The target is an acetyltransferase from Microbacteriaceae.

Target sequence: MTNAIQSLGTPSPSDLTVIVELLRLLDYEVDEERVAARLSRMTAAAGHETWVVRDDAGDIAGLAGGHLMWGLADDEPIAQLIILVVREGRQAGGIGSDLIRHYEAWAREHGATRFLATSAAARDNVTRFYARRGYHASGIRYSKLG

Starting binder sequence: STPIERRIAAIEDELFGIENEADALELKLEKAGLMNAEAQKYINEFDKRVAEYKAEPDLYKKVPLFEKVKGAFAAFRNYVGSL

All structures and binding outcomes described here are computed predictions rather than measurements.

The first mutant, p.Lys54Tyr, is computed against the parent sequence, the best binder so far, and comes out negative for binding. Lys54, on binder helix 2, donates a hydrogen bond to the backbone of target Arg132. Tyrosine may fail to replace that bond here, but the mutant has no reliable pose in which to check.

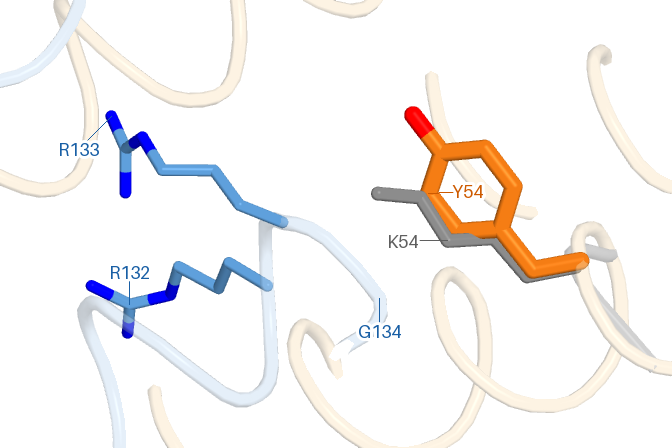
Substitution p.Lys54Tyr is laid onto the parent pose, with the old side chain gray, the new one orange, and target Arg132, Arg133 and Gly134 blue. Each close-up shows one of several predicted models, with close polar atoms joined by dashes; the text follows the consensus of the predictions, so the two can differ.

For p.Ala24Tyr, the predicted consequence is that binding worsens. Ala24, on binder helix 1, rests against Ala92 in a target loop. A spot that suits a methyl group may lack room for a phenol ring, although the mutant cannot be placed with confidence.

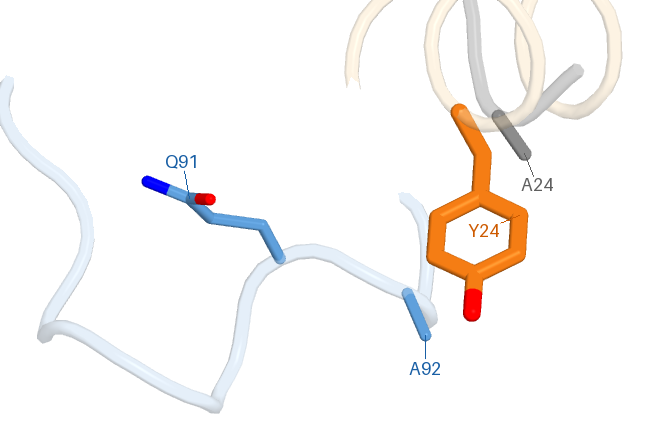
Substitution p.Ala24Tyr is shown beside target Gln91 and Ala92.

Mutant p.Phe46Ile is evaluated for binding, and the prediction is unfavorable. Phe46, on binder helix 2, lies against target Arg132. The new binding mode is uncertain, but a flat aromatic ring plausibly supports arginine better than a shorter, branched side chain does.

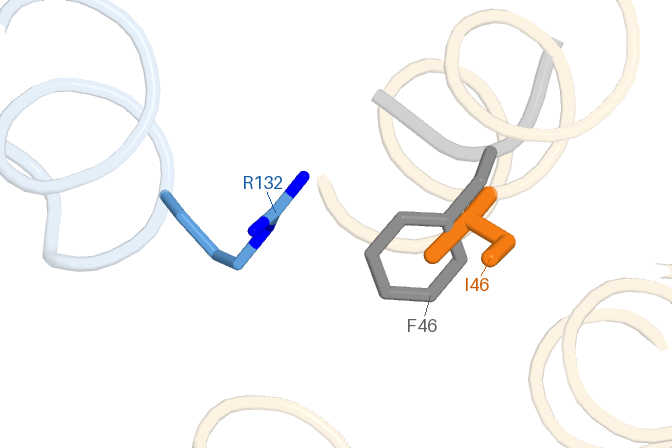
Substitution p.Phe46Ile is shown beside target Arg132.

With p.Phe16Trp, p.Glu19Gln and p.Phe46Glu in place, predicted binding is weaker than for the parent sequence. On binder helix 1, Phe16 touches target Ser97, Asp98 and Arg101, while Glu19 joins binder Phe46 against target Arg132. The mutant enlarges one ring, neutralizes an acid and trades another ring for a charge. No dependable pose results, and these effects cannot be separated.

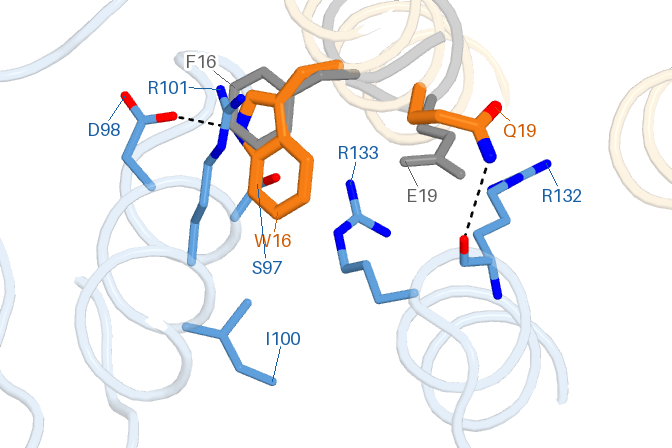
Substitutions p.Phe16Trp and p.Glu19Gln appear with target Ser97, Asp98, Arg101 and Arg132.

Computed against the parent sequence, p.Phe16Asn is negative for binding. The complex is poorly defined, perhaps because a small amide cannot cover the surface that phenylalanine occupies across target Ser97, Asp98 and Arg101.

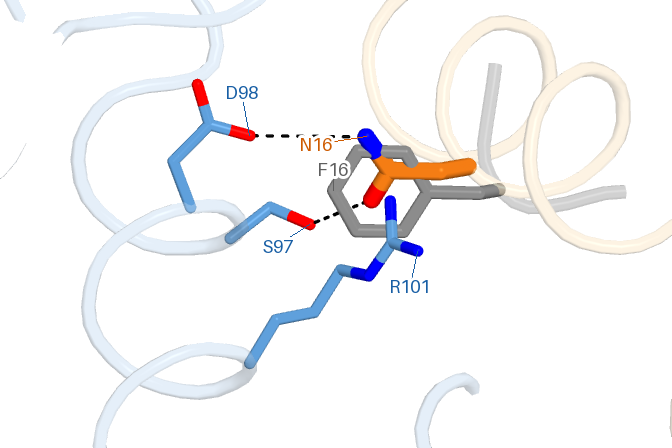
Substitution p.Phe16Asn appears with target Ser97, Asp98 and Arg101.

For p.Asn20Asp, p.Lys54Phe and p.Leu65Ala together, the prediction is that binding holds. The pose shifts, however. On binder helix 1, Asn20 hydrogen-bonds to target Ser97 and Arg133, whereas Asp20 meets target Ala92 and bonds to the Gly94 backbone. Binder Phe54 gives up lysine's backbone bond and leans on target Arg133, while position 65, on helix 3, makes no lasting contact in either form.

Elsewhere, binder Glu12 pairs with target Arg101 and binder Asp13 reaches target Thr2, but binder Asp23 loses its salt bridges to target Arg132 and Arg133. Gains and losses seem to cancel, and the parent sequence is retained.

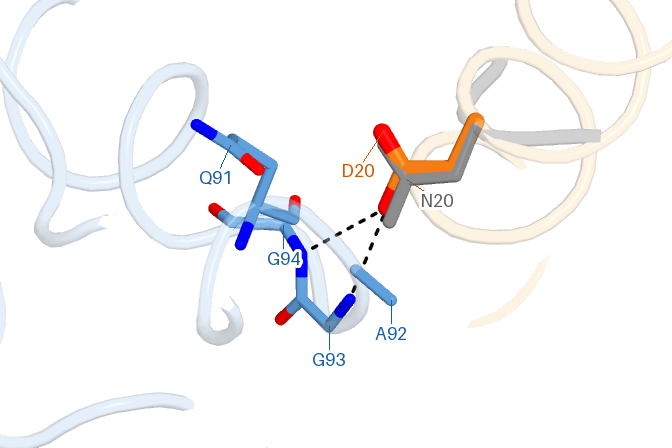
Substitution p.Asn20Asp appears near target Ala92 and Gly94, with the old binder laid onto the new pose.

The combination of p.Glu26Tyr, p.Leu27Val and p.Phe46Thr is evaluated, and the computed call is unfavorable. On binder helix 1, Glu26 forms salt bridges with target Arg128 and Arg132, and Leu27 contacts target Gln91 and Ala92. The mutant removes that charge, shortens the leucine and discards the ring at position 46. Any of these could account for its lack of a convincing pose.

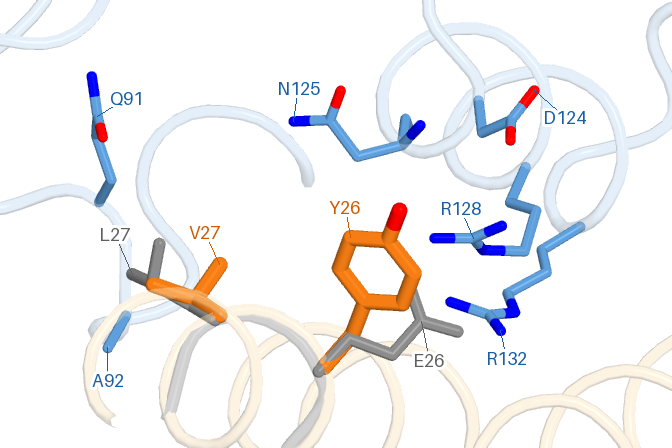
Substitutions p.Glu26Tyr and p.Leu27Val are laid onto the parent pose near target Gln91, Ala92, Arg128 and Arg132.

With p.Phe16Tyr in place, predicted binding is far stronger than for the parent sequence. The ring still lies against target Ser97 and Arg101, and the residue now hydrogen-bonds to the side chains and backbone of target Ser97 and Asp98. The added hydroxyl probably satisfies polar groups that phenylalanine can only cover. This mutant becomes the parent sequence.

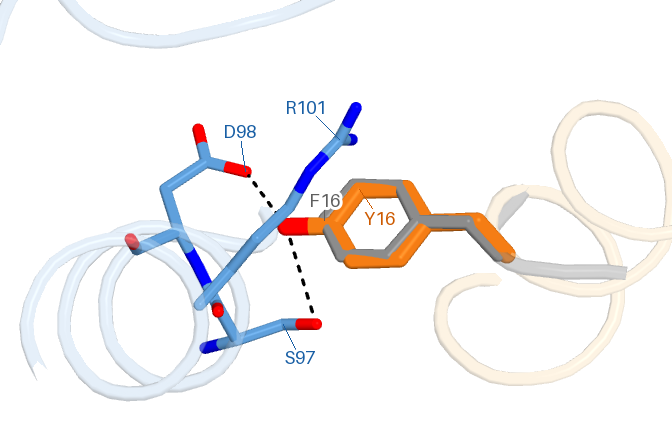
Substitution p.Phe16Tyr is shown with target Ser97, Asp98 and Arg101.

Computed against this new parent sequence, p.Lys54Tyr is strongly negative for binding. The amine that bonds to the backbone of target Arg132 is again removed, and again no trustworthy pose emerges. Binder Tyr16 alone does not make the exchange tolerable.

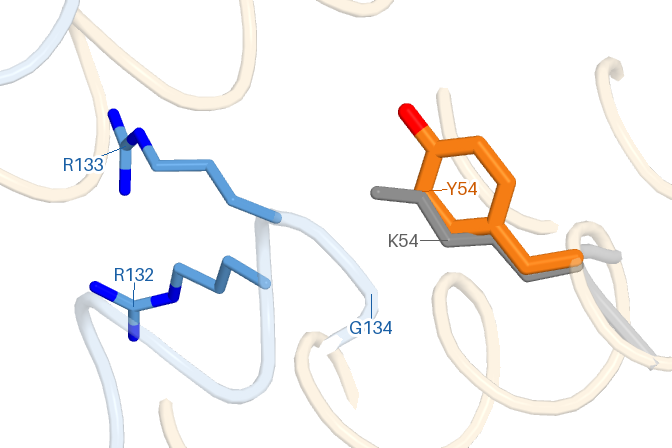
Substitution p.Lys54Tyr is laid onto the parent pose beside target Arg132, Arg133 and Gly134.

For p.Ala24Ile, p.Glu30Lys and p.Met35Phe, the modelled consequence is that binding worsens sharply. In the parent sequence, Ala24 meets target Ala92, Glu30 on helix 1 meets target Asn125, and the loop residue Met35 grazes target Arg128. Added bulk or a positive charge near that arginine could be responsible, but the uncertain structure singles out neither.

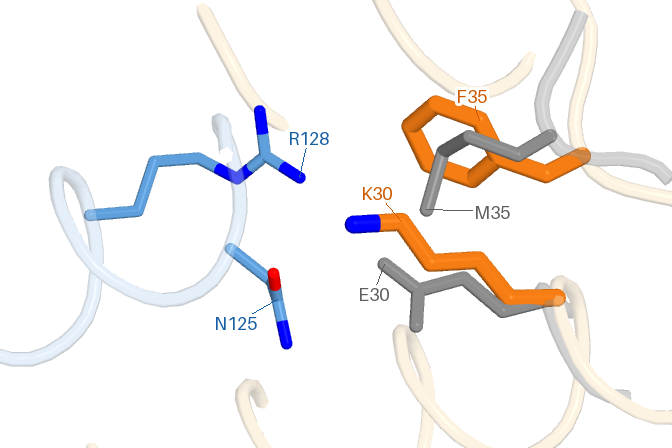
Substitutions p.Glu30Lys and p.Met35Phe are laid onto the parent pose near target Asn125 and Arg128.

The mutant carrying p.Glu19Ala, p.Asn20Asp and p.Lys54Arg is evaluated, and the prediction is favorable. Binder Asp20 keeps the hydrogen bond to target Ser97 and turns the one to Arg133 into a salt bridge, a natural pairing of carboxylate and guanidinium. Binder Arg54 preserves the bond to the target Arg132 backbone and adds contact with Arg133 and Gly134. The small binder Ala19 only brushes target Arg132 and Arg133.

Binder Tyr16 also changes partners, exchanging hydrogen bonds to target Ser97 and the Asp98 backbone for a bond to Glu104 and contact with Arg133. Binder Asp13 gains a salt bridge to target Arg101. No single substitution can be credited, and all three pass into the parent sequence.

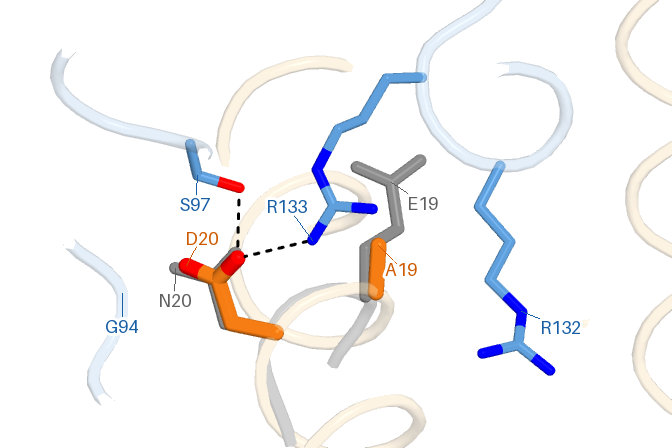
Substitutions p.Asn20Asp and p.Glu19Ala appear with target Gly94, Ser97, Arg132 and Arg133.

With p.Ala19Gln in place, binding is predicted to be far weaker than for the parent sequence. Glutamine may crowd target Arg132 and Arg133 where alanine leaves room. Yet the similarly sized glutamate fits in earlier designs, so any crowding would depend on context, and there is no reliable pose to confirm it.

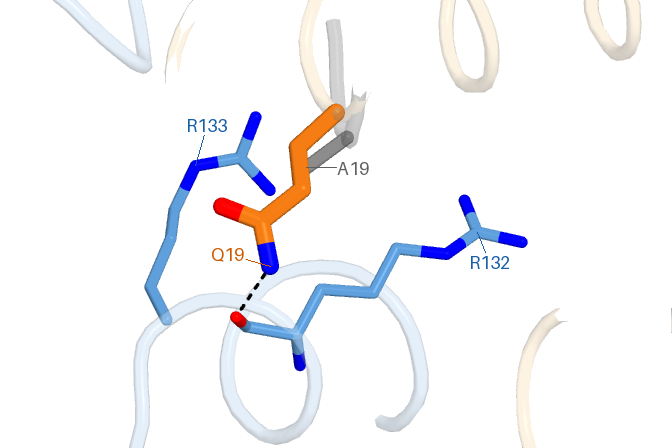
Substitution p.Ala19Gln is shown beside target Arg132 and Arg133.

Computed against the parent sequence, p.Asp23Trp is negative for binding. Asp23, on binder helix 1, forms salt bridges with target Arg132 and Arg133, whereas tryptophan settles against target Gln91 and Phe129. The new packing apparently does not repay the lost charge pairing.

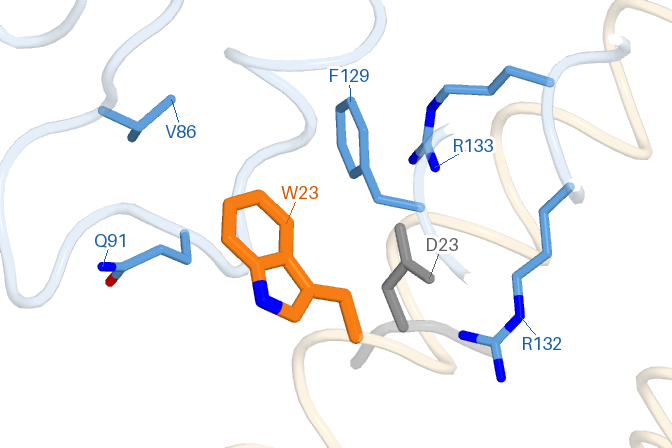
Substitution p.Asp23Trp appears with target Gln91, Phe129, Arg132 and Arg133.

For p.Glu26Lys, the expected consequence is that binding worsens greatly. The carboxylate bridging target Arg128 and Arg132 gives way to a positive amine. Repulsion is a likely cause, though the bound arrangement is left unresolved.

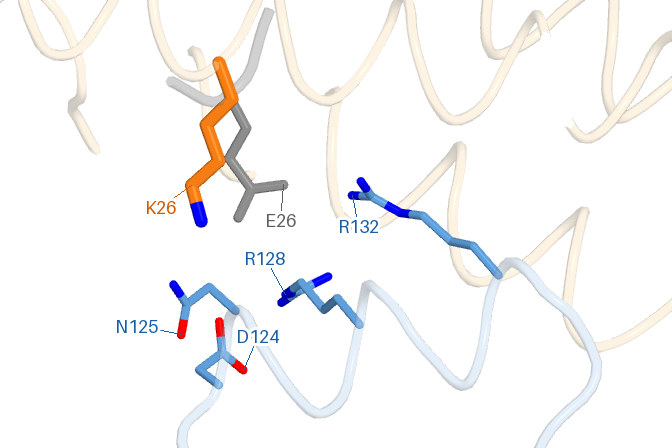
Substitution p.Glu26Lys appears with target Asp124, Asn125, Arg128 and Arg132.

The set p.Asp13Ser, p.Ala22Gly and p.Arg54Tyr is evaluated, and the computed call is neutral. On binder helix 1, Ser13 loses aspartate's salt bridge to target Arg101, and Gly22, like alanine, merely skims target Arg132. Binder Tyr54 stays against target Arg133 and Gly134 without arginine's backbone bond, while binder Ala19 sits more snugly on target Arg132 and Arg133. The changes appear to balance, and none is carried forward from this mutant.

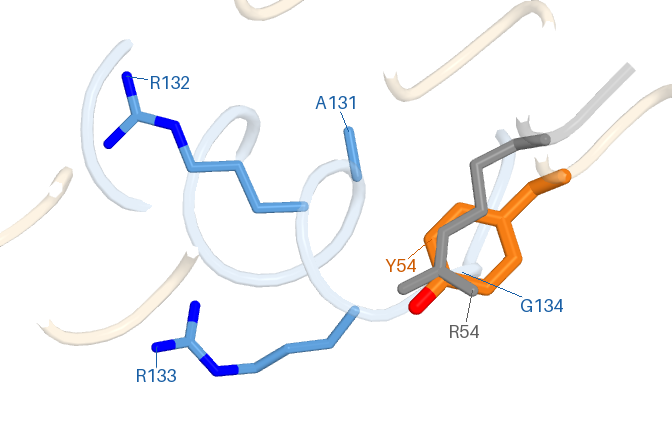
Substitution p.Arg54Tyr is shown with target Ala131, Arg132, Arg133 and Gly134.

With p.Arg54Tyr alone in place, predicted binding is stronger than for the parent sequence. The bond to the target Arg132 backbone is lost, but the ring lies along Arg133 and Gly134. Binder Tyr16 gains contact with target Ile100 and a hydrogen bond to the Arg133 backbone, and the backbone of binder Asp13 bonds to target Arg101. This mutant becomes the parent sequence.

The comparison suggests that p.Asp13Ser and p.Ala22Gly together mask this benefit in the preceding mutant. Because tyrosine at position 54 fares poorly in earlier backgrounds, its value probably depends on binder Ala19, Asp20 or both.

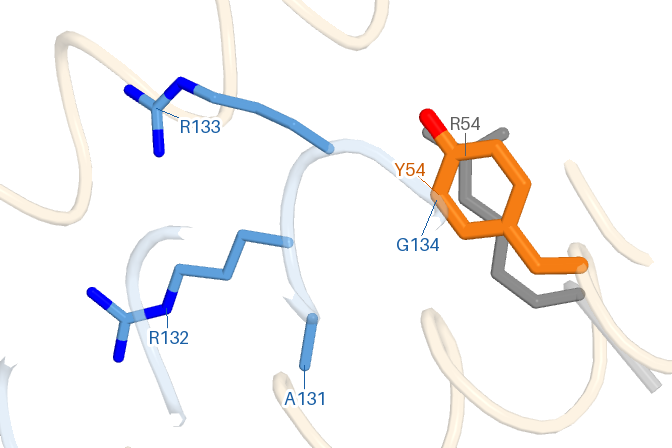
Substitution p.Arg54Tyr appears beside the target segment from Ala131 to Gly134.

Computed against the parent sequence, p.Tyr16Asp, p.Ile43Trp and p.Val50Asp together are strongly negative for binding. The mutant loses the tyrosine that spans target Ser97, Ile100, Arg101, Glu104 and Arg133. On binder helix 2, it adds bulk where Ile43 scarcely reaches target Arg132, and charge where Val50 presses against that arginine. Losing the ring is plausibly costly, but no firm pose emerges and the blame cannot be divided.

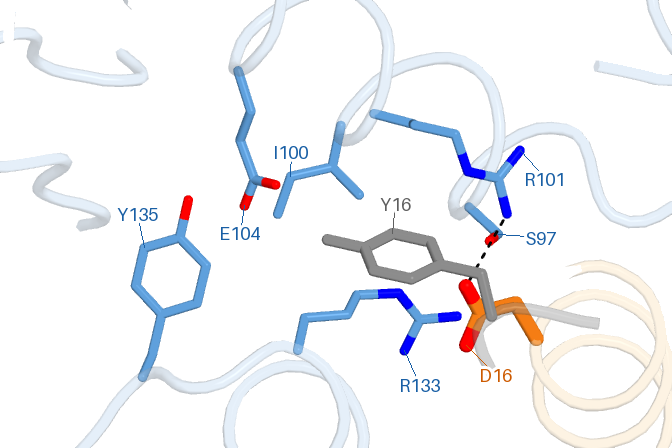
Substitution p.Tyr16Asp appears with target Ser97, Ile100, Arg101, Glu104 and Arg133.

For p.Glu26Arg, the predicted consequence is that binding worsens severely. The salt bridges to target Arg128 and Arg132 vanish, and the new side chain lies against Arg128, bringing like charges together. Fresh contacts between binder Tyr54 and target Arg132 do not compensate. As with lysine, the result suggests that this position needs an acid.

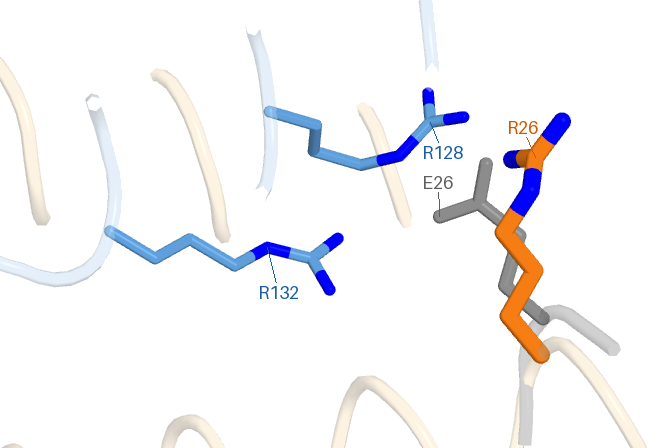
Substitution p.Glu26Arg is shown beside target Arg128 and Arg132.

Mutant p.Ala19Lys is evaluated, and the prediction is highly unfavorable. Alanine nestles against target Arg132 and Arg133, whereas lysine touches only Arg132 and bonds to its backbone. Binder Asp13 loses its hold on target Arg101, and binder Tyr16 leaves target Ile100 and resumes hydrogen bonding with Ser97 and Asp98. A long, positive side chain seems to disturb more than its new bond repays.

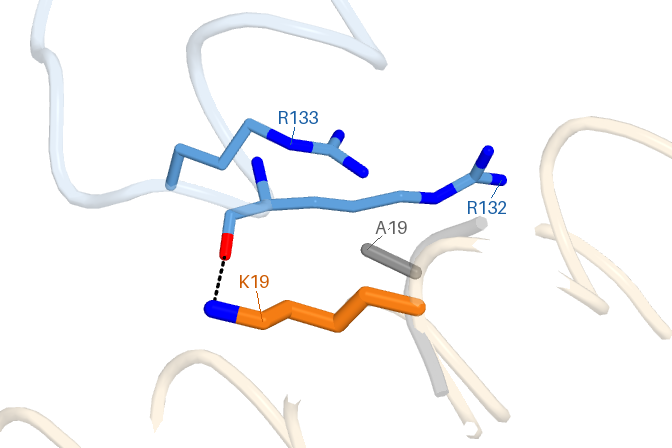
Substitution p.Ala19Lys is shown beside target Arg132 and Arg133.

The best design overall carries p.Phe16Tyr, p.Glu19Ala, p.Asn20Asp and p.Lys54Tyr relative to the start. It is predicted to bind far better than the starting binder, and its interface is modelled with confidence.

Final binder sequence: STPIERRIAAIEDELYGIADEADALELKLEKAGLMNAEAQKYINEFDKRVAEYYAEPDLYKKVPLFEKVKGAFAAFRNYVGSL

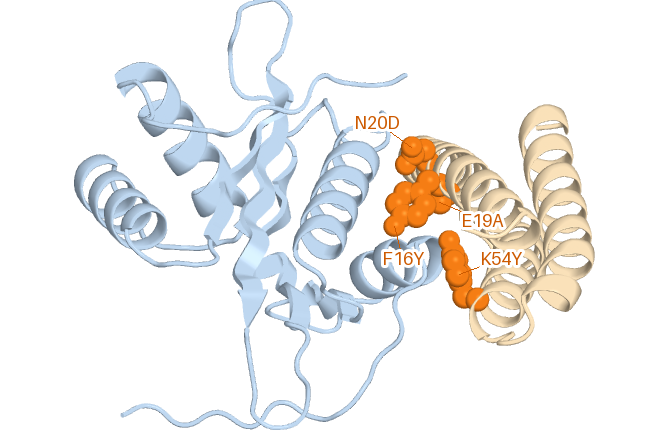
The whole final complex is shown with the target pale blue, the binder pale orange and the side chains that differ from the start as orange spheres.

The predictions favor a binder that meets this arginine-rich surface with acids and well-placed aromatic rings. On helix 1, Asp13 pairs with target Arg101, Asp20 with target Arg133, Asp23 with target Arg132 and Arg133, and Glu26 with target Arg128 and Arg132. Binder position 16 does best with tyrosine, which combines packing with hydrogen bonding, and position 19 with a small alanine. On binder helix 2, Phe46 and Val50 offer nonpolar support to target Arg132, and binder Asp47 offers it a countercharge. Tyrosine at position 54 is favored only in the background containing Ala19 and Asp20.

The predictions disfavor positive charge at binder position 26, glutamine or lysine in place of Ala19, bulky rings at positions 23 and 24, and loss of the aromatic ring at position 16 or 46.